# Side-chain replacements in a nanobody against a Streptomyces tetratricopeptide repeat protein

The target is a tetratricopeptide repeat protein, or possibly one domain of it, from an unclassified Streptomyces.

Target sequence: MGAGTHEEALALDERTLEALRRVLGVEHPDTLRTATGLAADLADVGRVEEAVDLGEETLGVQRRVLGVEHPNTLATAHNLAVRLAAVGRVEEARTRCAPCATTV

Starting nanobody, numbered sequentially along the chain: QVQLQESGGGLVQAGGSLRLSCAASGNISSISVMGWYRQAPGKERELVAGILSSGVAVYADSVKGRFTISRDNAKNTVYLQMNSLKPEDTAVYYCAVLSGGPTGGYGRKIYWGQGTQVTVSS

The two are predicted to dock like this:
């Protein structure tokens, strides 16, 4: 048996995130890490607006808990900007990640 | 890529116990979640249990209190201790590994084992 589908990975991350939010809370590093993974899963299966929504929620928590310059916060902002641009929300992409405006 | 090797399935009477194990090898540096799914005949594959590298475990409601997942990070091996087995636990059990970049830029990839049959007789 080998590689599975993106839908299968999404299903595991969804169930994991639900449990982590209850057990560890929304601010826990494992919860935040799983949330960023789920946003990427959503984007890979074409559910990009849902990925944006989860990314905005996750970014908000990361900025508060980790700070705006933390590597994980910056990575989430970058990924969010890329996804915003993909759905035509270019001005919002620029606002979320100024450096992304030169690469997006 | 990740290679998975499962063991521990078999036939057991109701009320009995089995222990499954699954060793991951290959490109294992990015493994974030290891777990077990099961698929009974005519049913969809369902999550049984998952465990993060931190040791935090999640369980399906149907197995809570009866099954315990654990992880040996040094061996990249996950174990599922299945106690108080019931006929409805009969299924092919698949080891699963979720791997992907820590940045969240690319979606995660799931890798499956070959599956091991667990049969619980009444």
């Amino acid at each position: 048996m080998g590689a599975g589908t993106h839908e299968e990975a999404l299903a595991l991350d969804e169930r994991t995130l639900e449990a982590l939010r209850r057990v560890l809370g929304v601010e826990h590093p494992d919860t935040l890490r799983t949330a960023t993974g789920l946003a990427a899963d959503l984007a890979d299966v074409g559910r990009v607006e849902e990925a944006v929504d989860l990314g905005e929620e996750t970014l908000g928590v990361q900025r508060r808990v980790l700070g705006v310059e933390h590597p994980n916060t910056l990575a989430t902002a970058h990924n969010l900007a890329v996804r915003l641009a993909a759905v035509g929300r270019v001005e919002e992409a620029r606002t979320r990640c100024a450096p992304c405006a030169t690469t997006v | 890529q990740v290679q998975l090797q499962e063991s521990g399935g078999g036939l057991v009477q109701a009320g009995g116990s089995l222990r499954l194990s699954c060793a991951a090898s290959g490109n294992i540096s990015s493994i974030s979640v290891m777990g077990w799914y099961r698929q009974a005949p005519g049913k969809e594959r369902e999550l049984v249990a998952g465990i993060l590298s931190s040791g935090v475990a999640v369980y399906a409601d149907s197995v809570k209190g009866r099954f315990t997942i654990s992880r040996d990070n040094a061996k990249n091996t996950v174990y599922l201790q299945m106690n108080s087995l019931k006929p409805e636990d009969t299924a092919v059990y698949y080891c699963a590994v979720l791997s992907g970049g820590p940045t969240g830029g690319y979606g995660r990839k799931i890798y499956w084992g070959q599956g091991t049959q667990v049969t619980v007789s009444s």

Every structure and effect on binding described here is computed rather than measured.

## Gly105Asn, Tyr106Glu and Arg108Glu

Under this variant, interaction with the target is predicted to be strongly disfavoured relative to the starting design, which remains the baseline. In CDR3, Gly105 and Tyr106 only graze the target, whereas Arg108 forms a salt bridge with target Asp13, packs against Gly37 and Asp41, and hydrogen-bonds to Asp41 through its backbone. The variant has no reliable pose. Bringing glutamates toward these acidic residues plausibly causes repulsion, although no replacement is tested alone.

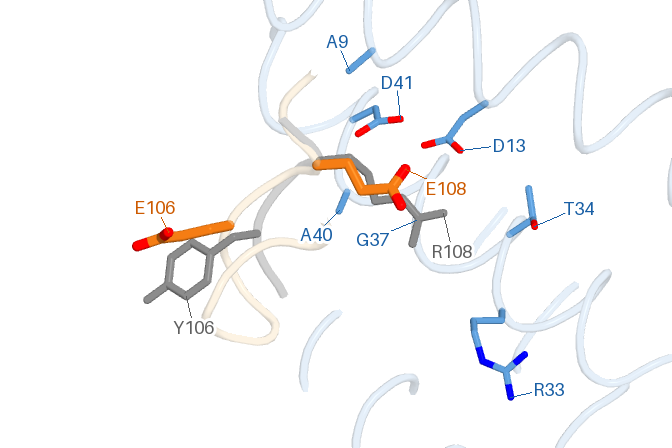
Arg108Glu and Tyr106Glu are overlaid on the earlier pose near target Asp13, Gly37 and Asp41, with old side chains gray, new ones orange and target residues blue. Only one of the repeated predictions is pictured each time, with dashes for its possible hydrogen bonds; the discussion ignores those that don't recur across predictions.

## Leu52Met, Pro102His and Gly105Arg

Probably, these replacements leave the nanobody binding more tightly, and the modelled variant becomes the baseline. In CDR2, Met52 keeps leucine's contact with target Leu20 but not with Asp30. In CDR3, His102 finds no persistent partner where proline brushed target Thr36, and the longer Arg105 reaches a hydrogen bond with target His78. That bond may help, but the credit cannot be apportioned.

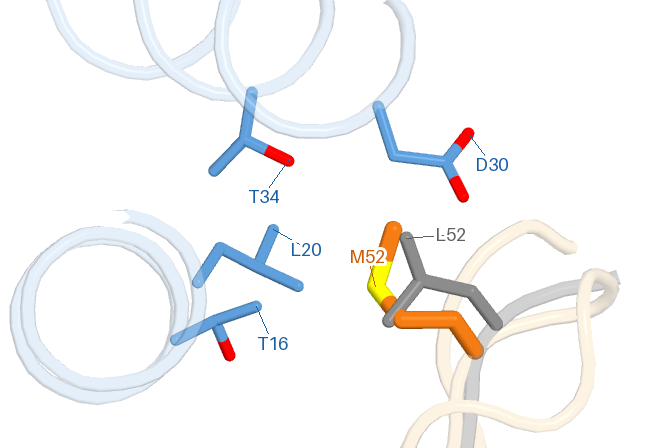
Leu52Met is shown with target Thr16, Leu20, Asp30 and Thr34.

## Leu98Ile, Gly104Leu and Arg105Pro

Against the target, this variant is predicted to perform worse than the baseline, which is retained. CDR3 Leu98 packs against target Ala9 and Leu12, while the β-branched isoleucine merely skims Asp13. Leu104 lacks glycine's backbone hydrogen bonds to target Asn79 and Arg83. Pro105 trades the His78 bond for contacts with those residues, and binder Arg108 loses its bond to target Asp41. Several losses may therefore contribute.

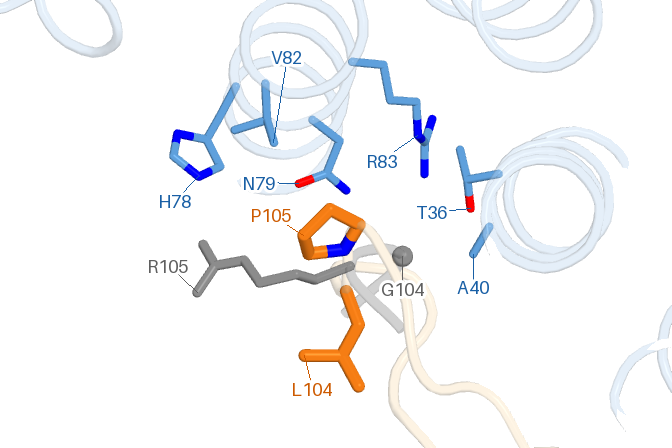
Arg105Pro and Gly104Leu are shown with target His78, Asn79 and Arg83.

## Met52Arg and Gly107His

Computed scoring places this variant far below the baseline, and it is discarded. Met52 rests on target Leu20, and the backbone of CDR3 Gly107 hydrogen-bonds to target Asp44. With no dependable pose for the variant, a charge against leucine and crowding at position 107 are both only candidate explanations.

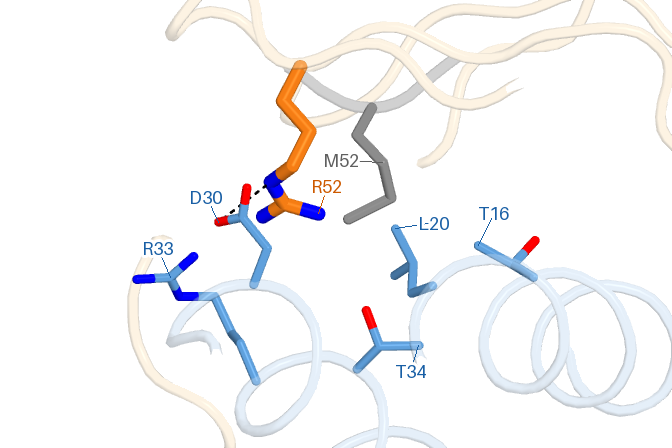
Met52Arg is shown with target Thr16, Leu20, Asp30 and Arg33.

## Gly104Asp and Arg108Gly

Versus the baseline, this variant is expected to bind far worse and is set aside. No credible pose emerges. Glycine at 108 cannot supply the salt bridge to target Asp13, while aspartate adds bulk and charge where the Gly104 backbone meets target Asn79 and Arg83.

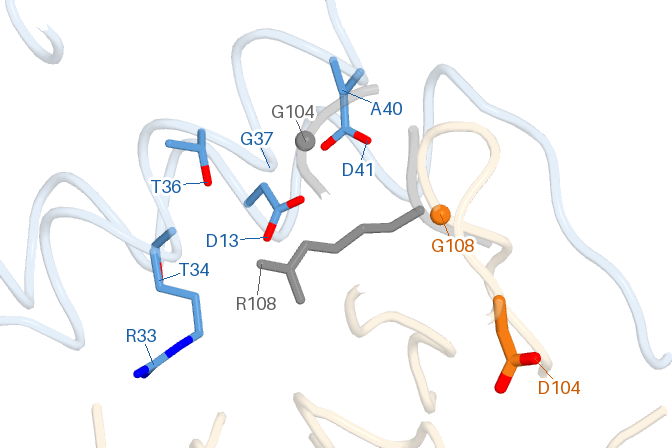
Arg108Gly and Gly104Asp are overlaid on the earlier pose near target Asp13, Thr36, Gly37 and Asp41.

## Gly104Arg

Under Gly104Arg, interaction is predicted to be disfavoured, so glycine stays. The arginine packs against and hydrogen-bonds to target Thr36 and keeps the backbone bond to Asn79. However, it loses the bond to Arg83 and approaches the like charge of target Arg33. These costs apparently outweigh the new contacts.

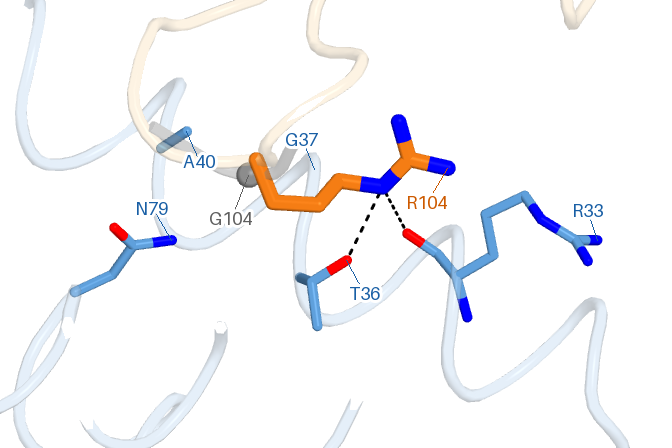
Gly104Arg is shown with target Arg33, Thr36 and Asn79.

## Ser54Thr, Val58Arg and Gly104Ser

These replacements probably leave the nanobody binding much less tightly in the model, and none is kept. In the baseline's CDR2, Ser54 hydrogen-bonds to target Asp30 and Val58 covers Ala19, while Gly104 bonds to Asn79 and Arg83. The variant cannot be placed with confidence. Arginine seems a poor match for a small nonpolar site near target Arg15, but the subtler replacements may also matter.

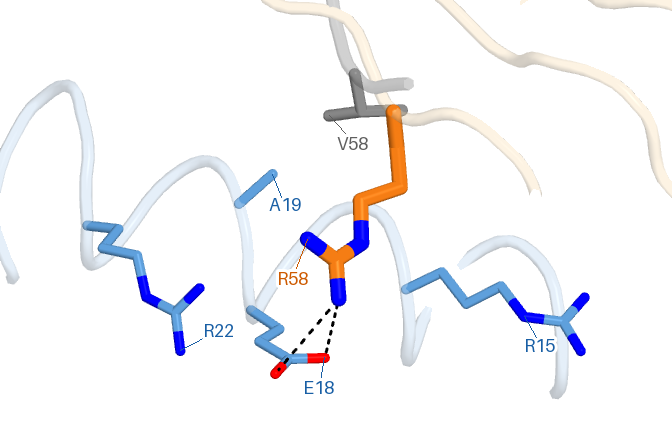
Val58Arg is shown with target Arg15, Glu18, Ala19 and Arg22.

## Gly104Leu and Ile110Leu

Against the target, this variant is predicted to perform about on par with the baseline, which stands. Leu104 again gives up the bonds to target Asn79 and Arg83. CDR3 Leu110 preserves the main-chain hydrogen bond with target Gly4 and the packing on Glu8, but no longer packs on Gly4 or Ala9. Binder Trp112 also loses its bond to target Glu8. Shifts in CDR2 may compensate: Val56 gains target Ala19 and Val23, and Val58 moves from Ala19 to Arg15.

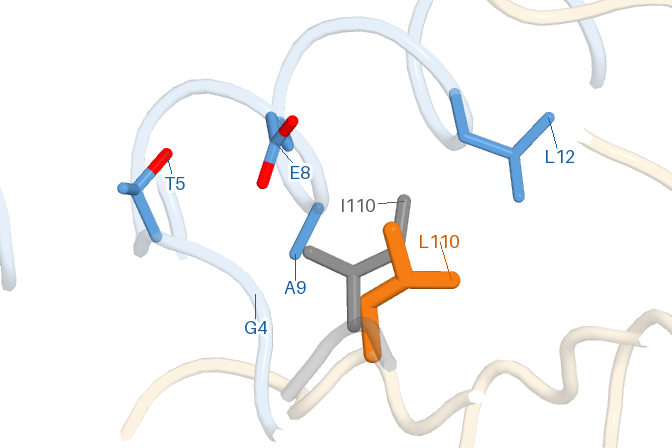
Ile110Leu is shown with target Gly4, Glu8, Ala9 and Leu12.

## Val56Ile and Arg108Leu

Computed scoring puts this variant far below the baseline, and it is not pursued. No trustworthy pose results. Isoleucine enlarges a side chain already seated on target Leu20 and Leu24, and leucine cannot replace arginine's charge pairing with target Asp13. The recurring penalty when Arg108 is replaced suggests that it is an anchor, though other replacements always accompany its loss.

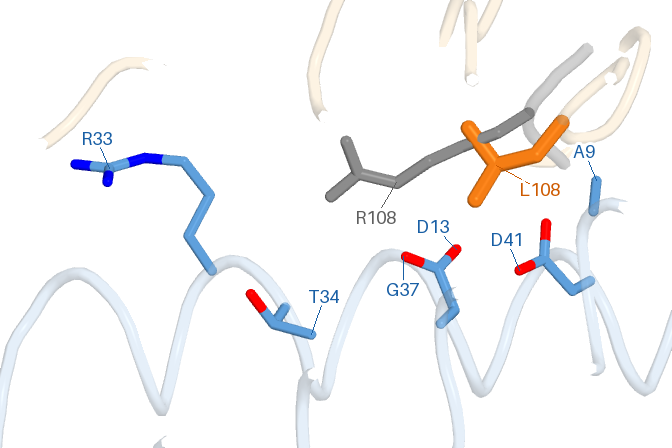
Arg108Leu is overlaid on the earlier pose near target Asp13, Gly37 and Asp41.

## Tyr59Phe, Leu98Met and Gly107Arg

Versus the baseline, this variant is predicted to bind far worse and is dropped. CDR2 Phe59 gains a backbone hydrogen bond to target Arg15, and Met98 adds Asp13 to leucine's contacts with target Ala9 and Leu12. Yet Arg107 only grazes target Asp44, losing glycine's bond despite the complementary charge. Binder Gly104 and Arg108 lose their bonds to target Arg83 and Asp41, and Val58 leaves target Ala19. A bulky residue at 107 may displace the loop.

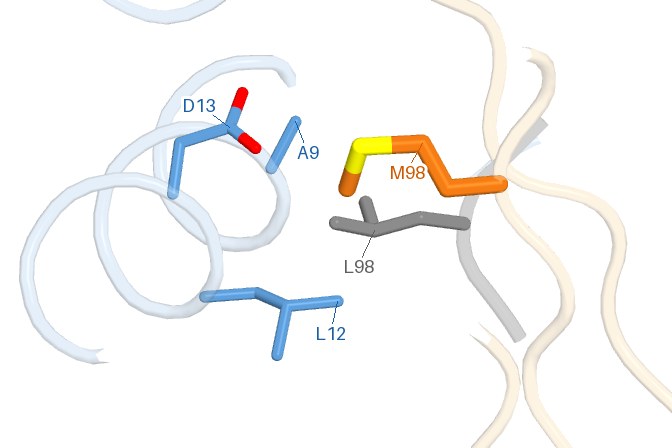
Leu98Met is shown with target Ala9, Leu12 and Asp13.

## Gly104Tyr and Arg105Asp

Under this variant, interaction is predicted to be strongly disfavoured, leaving the baseline unchanged. Tyr104 packs against target Ala75 and His78 instead of bonding to Asn79 and Arg83, and Asp105 exchanges the His78 bond for a backbone bond to Asn79. Binder Gly107 and Arg108 lose their bonds to target Asp44 and Asp41, suggesting that the disturbance spreads along CDR3.

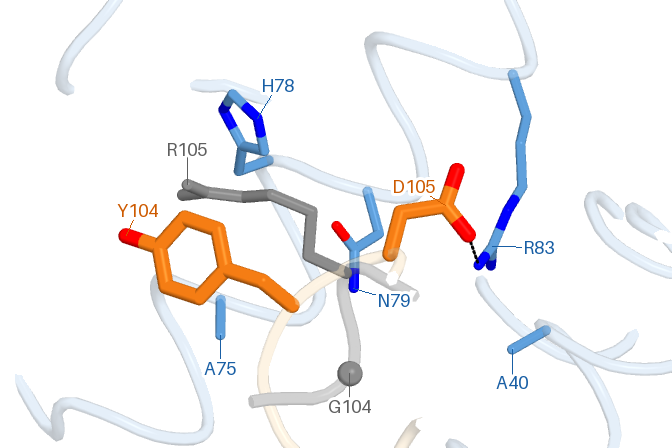
Gly104Tyr and Arg105Asp are shown with target Ala75, His78, Asn79 and Arg83, with the old binder laid onto the new pose.

## Arg105Lys

Arg105Lys probably leaves predicted binding about as tight as before, and arginine is retained. Lysine keeps the positive charge but loses the hydrogen bond to target His78, lying only loosely against Ala40, Asn79 and Arg83. The His78 bond therefore seems to contribute little.

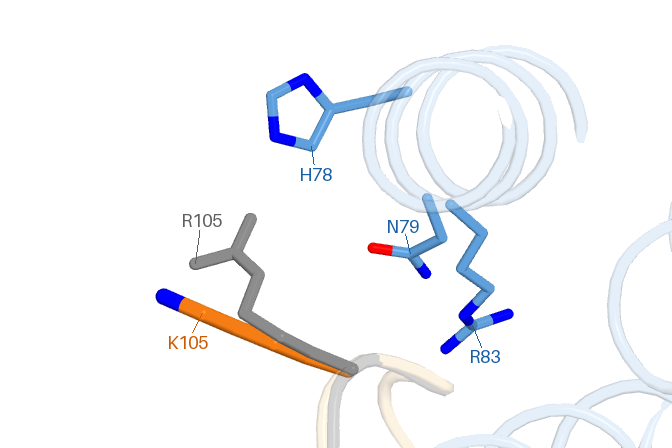
Arg105Lys is shown with target His78, Asn79 and Arg83.

## Ser32Trp and Gly107Ala

Against the target, this variant is predicted to outperform the baseline and takes its place. CDR1 Ser32 has no lasting contact, whereas the broad tryptophan ring packs against target Asp30 and Arg33. Ala107 exchanges the backbone bond to target Asp44 for packing against it, and binder Leu98 gains contact with target Asp13. The added packing may explain the gain, though neither replacement is isolated.

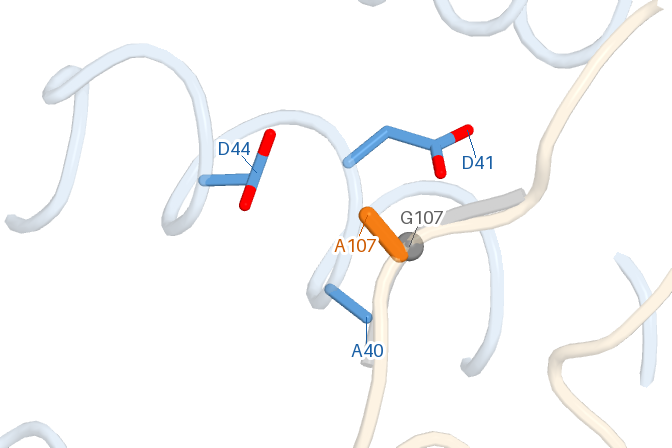
Gly107Ala is shown with target Ala40, Asp41 and Asp44.

## Met52Leu, Val56Ile and Leu98Ala

Computed scoring ranks this variant far below the new baseline, which holds. There Met52 contacts target Thr16 and Leu20, Val56 contacts Leu24, and Leu98 covers Ala9, Leu12 and Asp13. The variant yields no reliable pose. Alanine at 98 would remove much of that coverage, but Val56Ile, present in an earlier unplaced variant too, is also suspect.

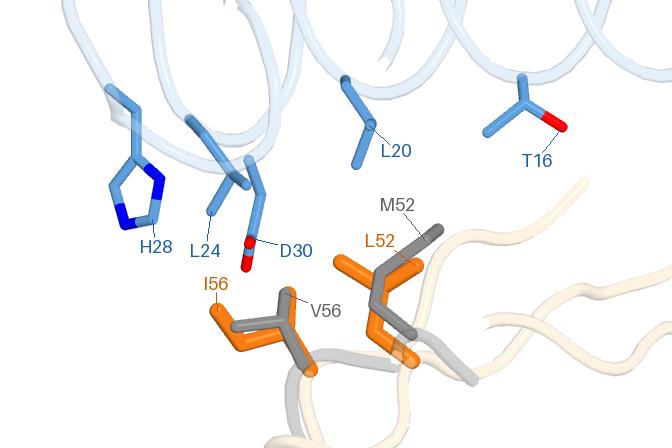
Met52Leu and Val56Ile are shown with target Thr16, Leu20, Leu24 and Asp30.

## Val56His, Gly104Leu and Tyr111Thr

Versus the baseline, this variant is expected to bind far worse and is rejected. Its pose is unresolved. Histidine brings a polar ring to valine's site on target Leu24, and threonine removes the CDR3 aromatic ring resting on target Ala3. Gly104Leu may forfeit the bonds to target Asn79 and Arg83, but its earlier appearance in a neutral variant casts more suspicion on the other replacements.

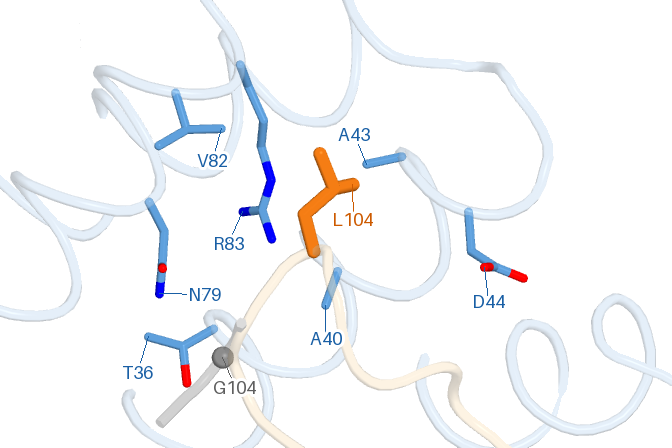
Gly104Leu is overlaid on the earlier pose near target Ala40, Asn79 and Arg83.

## Met52Thr

Under Met52Thr, interaction is predicted to be favoured, and the variant becomes the baseline. Threonine keeps the contact with target Leu20 and gives up Thr16. Binder Val33 gains target Leu12 as framework Tyr37 loses it, and Val56 gains target Leu20 and Val23. The shorter side chain may let its neighbours settle closer to the target helix.

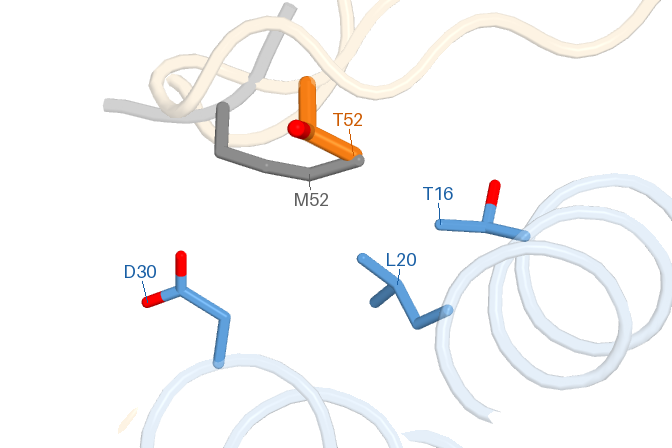
Met52Thr is shown with target Thr16, Leu20 and Asp30.

## The resulting design and the target's preferences

The best design carries Ser32Trp, Leu52Thr, Pro102His, Gly105Arg and Gly107Ala. It is predicted to bind far better than the starting nanobody, with a confidently modelled interface.

Final sequence: QVQLQESGGGLVQAGGSLRLSCAASGNISSIWVMGWYRQAPGKERELVAGITSSGVAVYADSVKGRFTISRDNAKNTVYLQMNSLKPEDTAVYYCAVLSGGHTGRYARKIYWGQGTQVTVSS

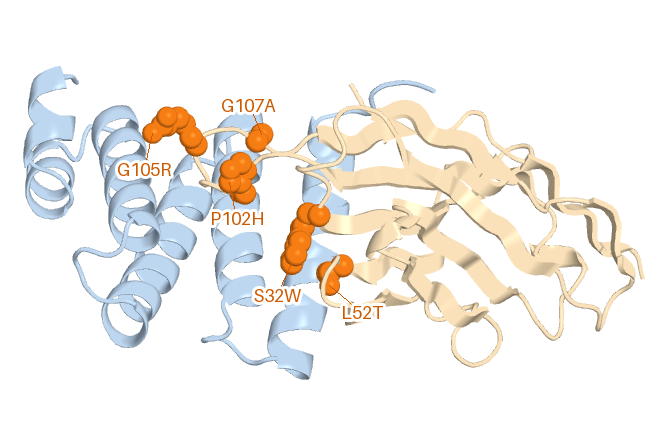
The final complex is shown with the target pale blue, the binder pale orange and the side chains that differ from the start as orange spheres.

The predictions favour nonpolar coverage of the target helix running from Ala9 to Leu24, supplied by binder Val33, Leu47, Val56, Val58 and Leu98, with a compact threonine at 52. Beside it, binder Trp32 packs against target Asp30 and Arg33, and Ser54 offers a hydroxyl to Asp30. Near the target's N-terminus, the favoured design retains main-chain bonds from Ile110 and Trp112, packing from Tyr111 and a salt bridge from Arg45 to target Glu8.

Within CDR3, the predictions favour arginine at 108 to pair with target Asp13, alanine at 107 against Asp44, and glycine at 104 beside Asn79 and Arg83, although leucine there is tolerated in one combination. Position 105 accepts arginine or lysine. Arginine at 104 is disfavoured on its own. On the less direct evidence of combined replacements, the predictions also argue against removing Arg108, adding acidic residues to this loop, placing bulk at 107, shortening Leu98, or introducing larger or charged residues at 56 and 58.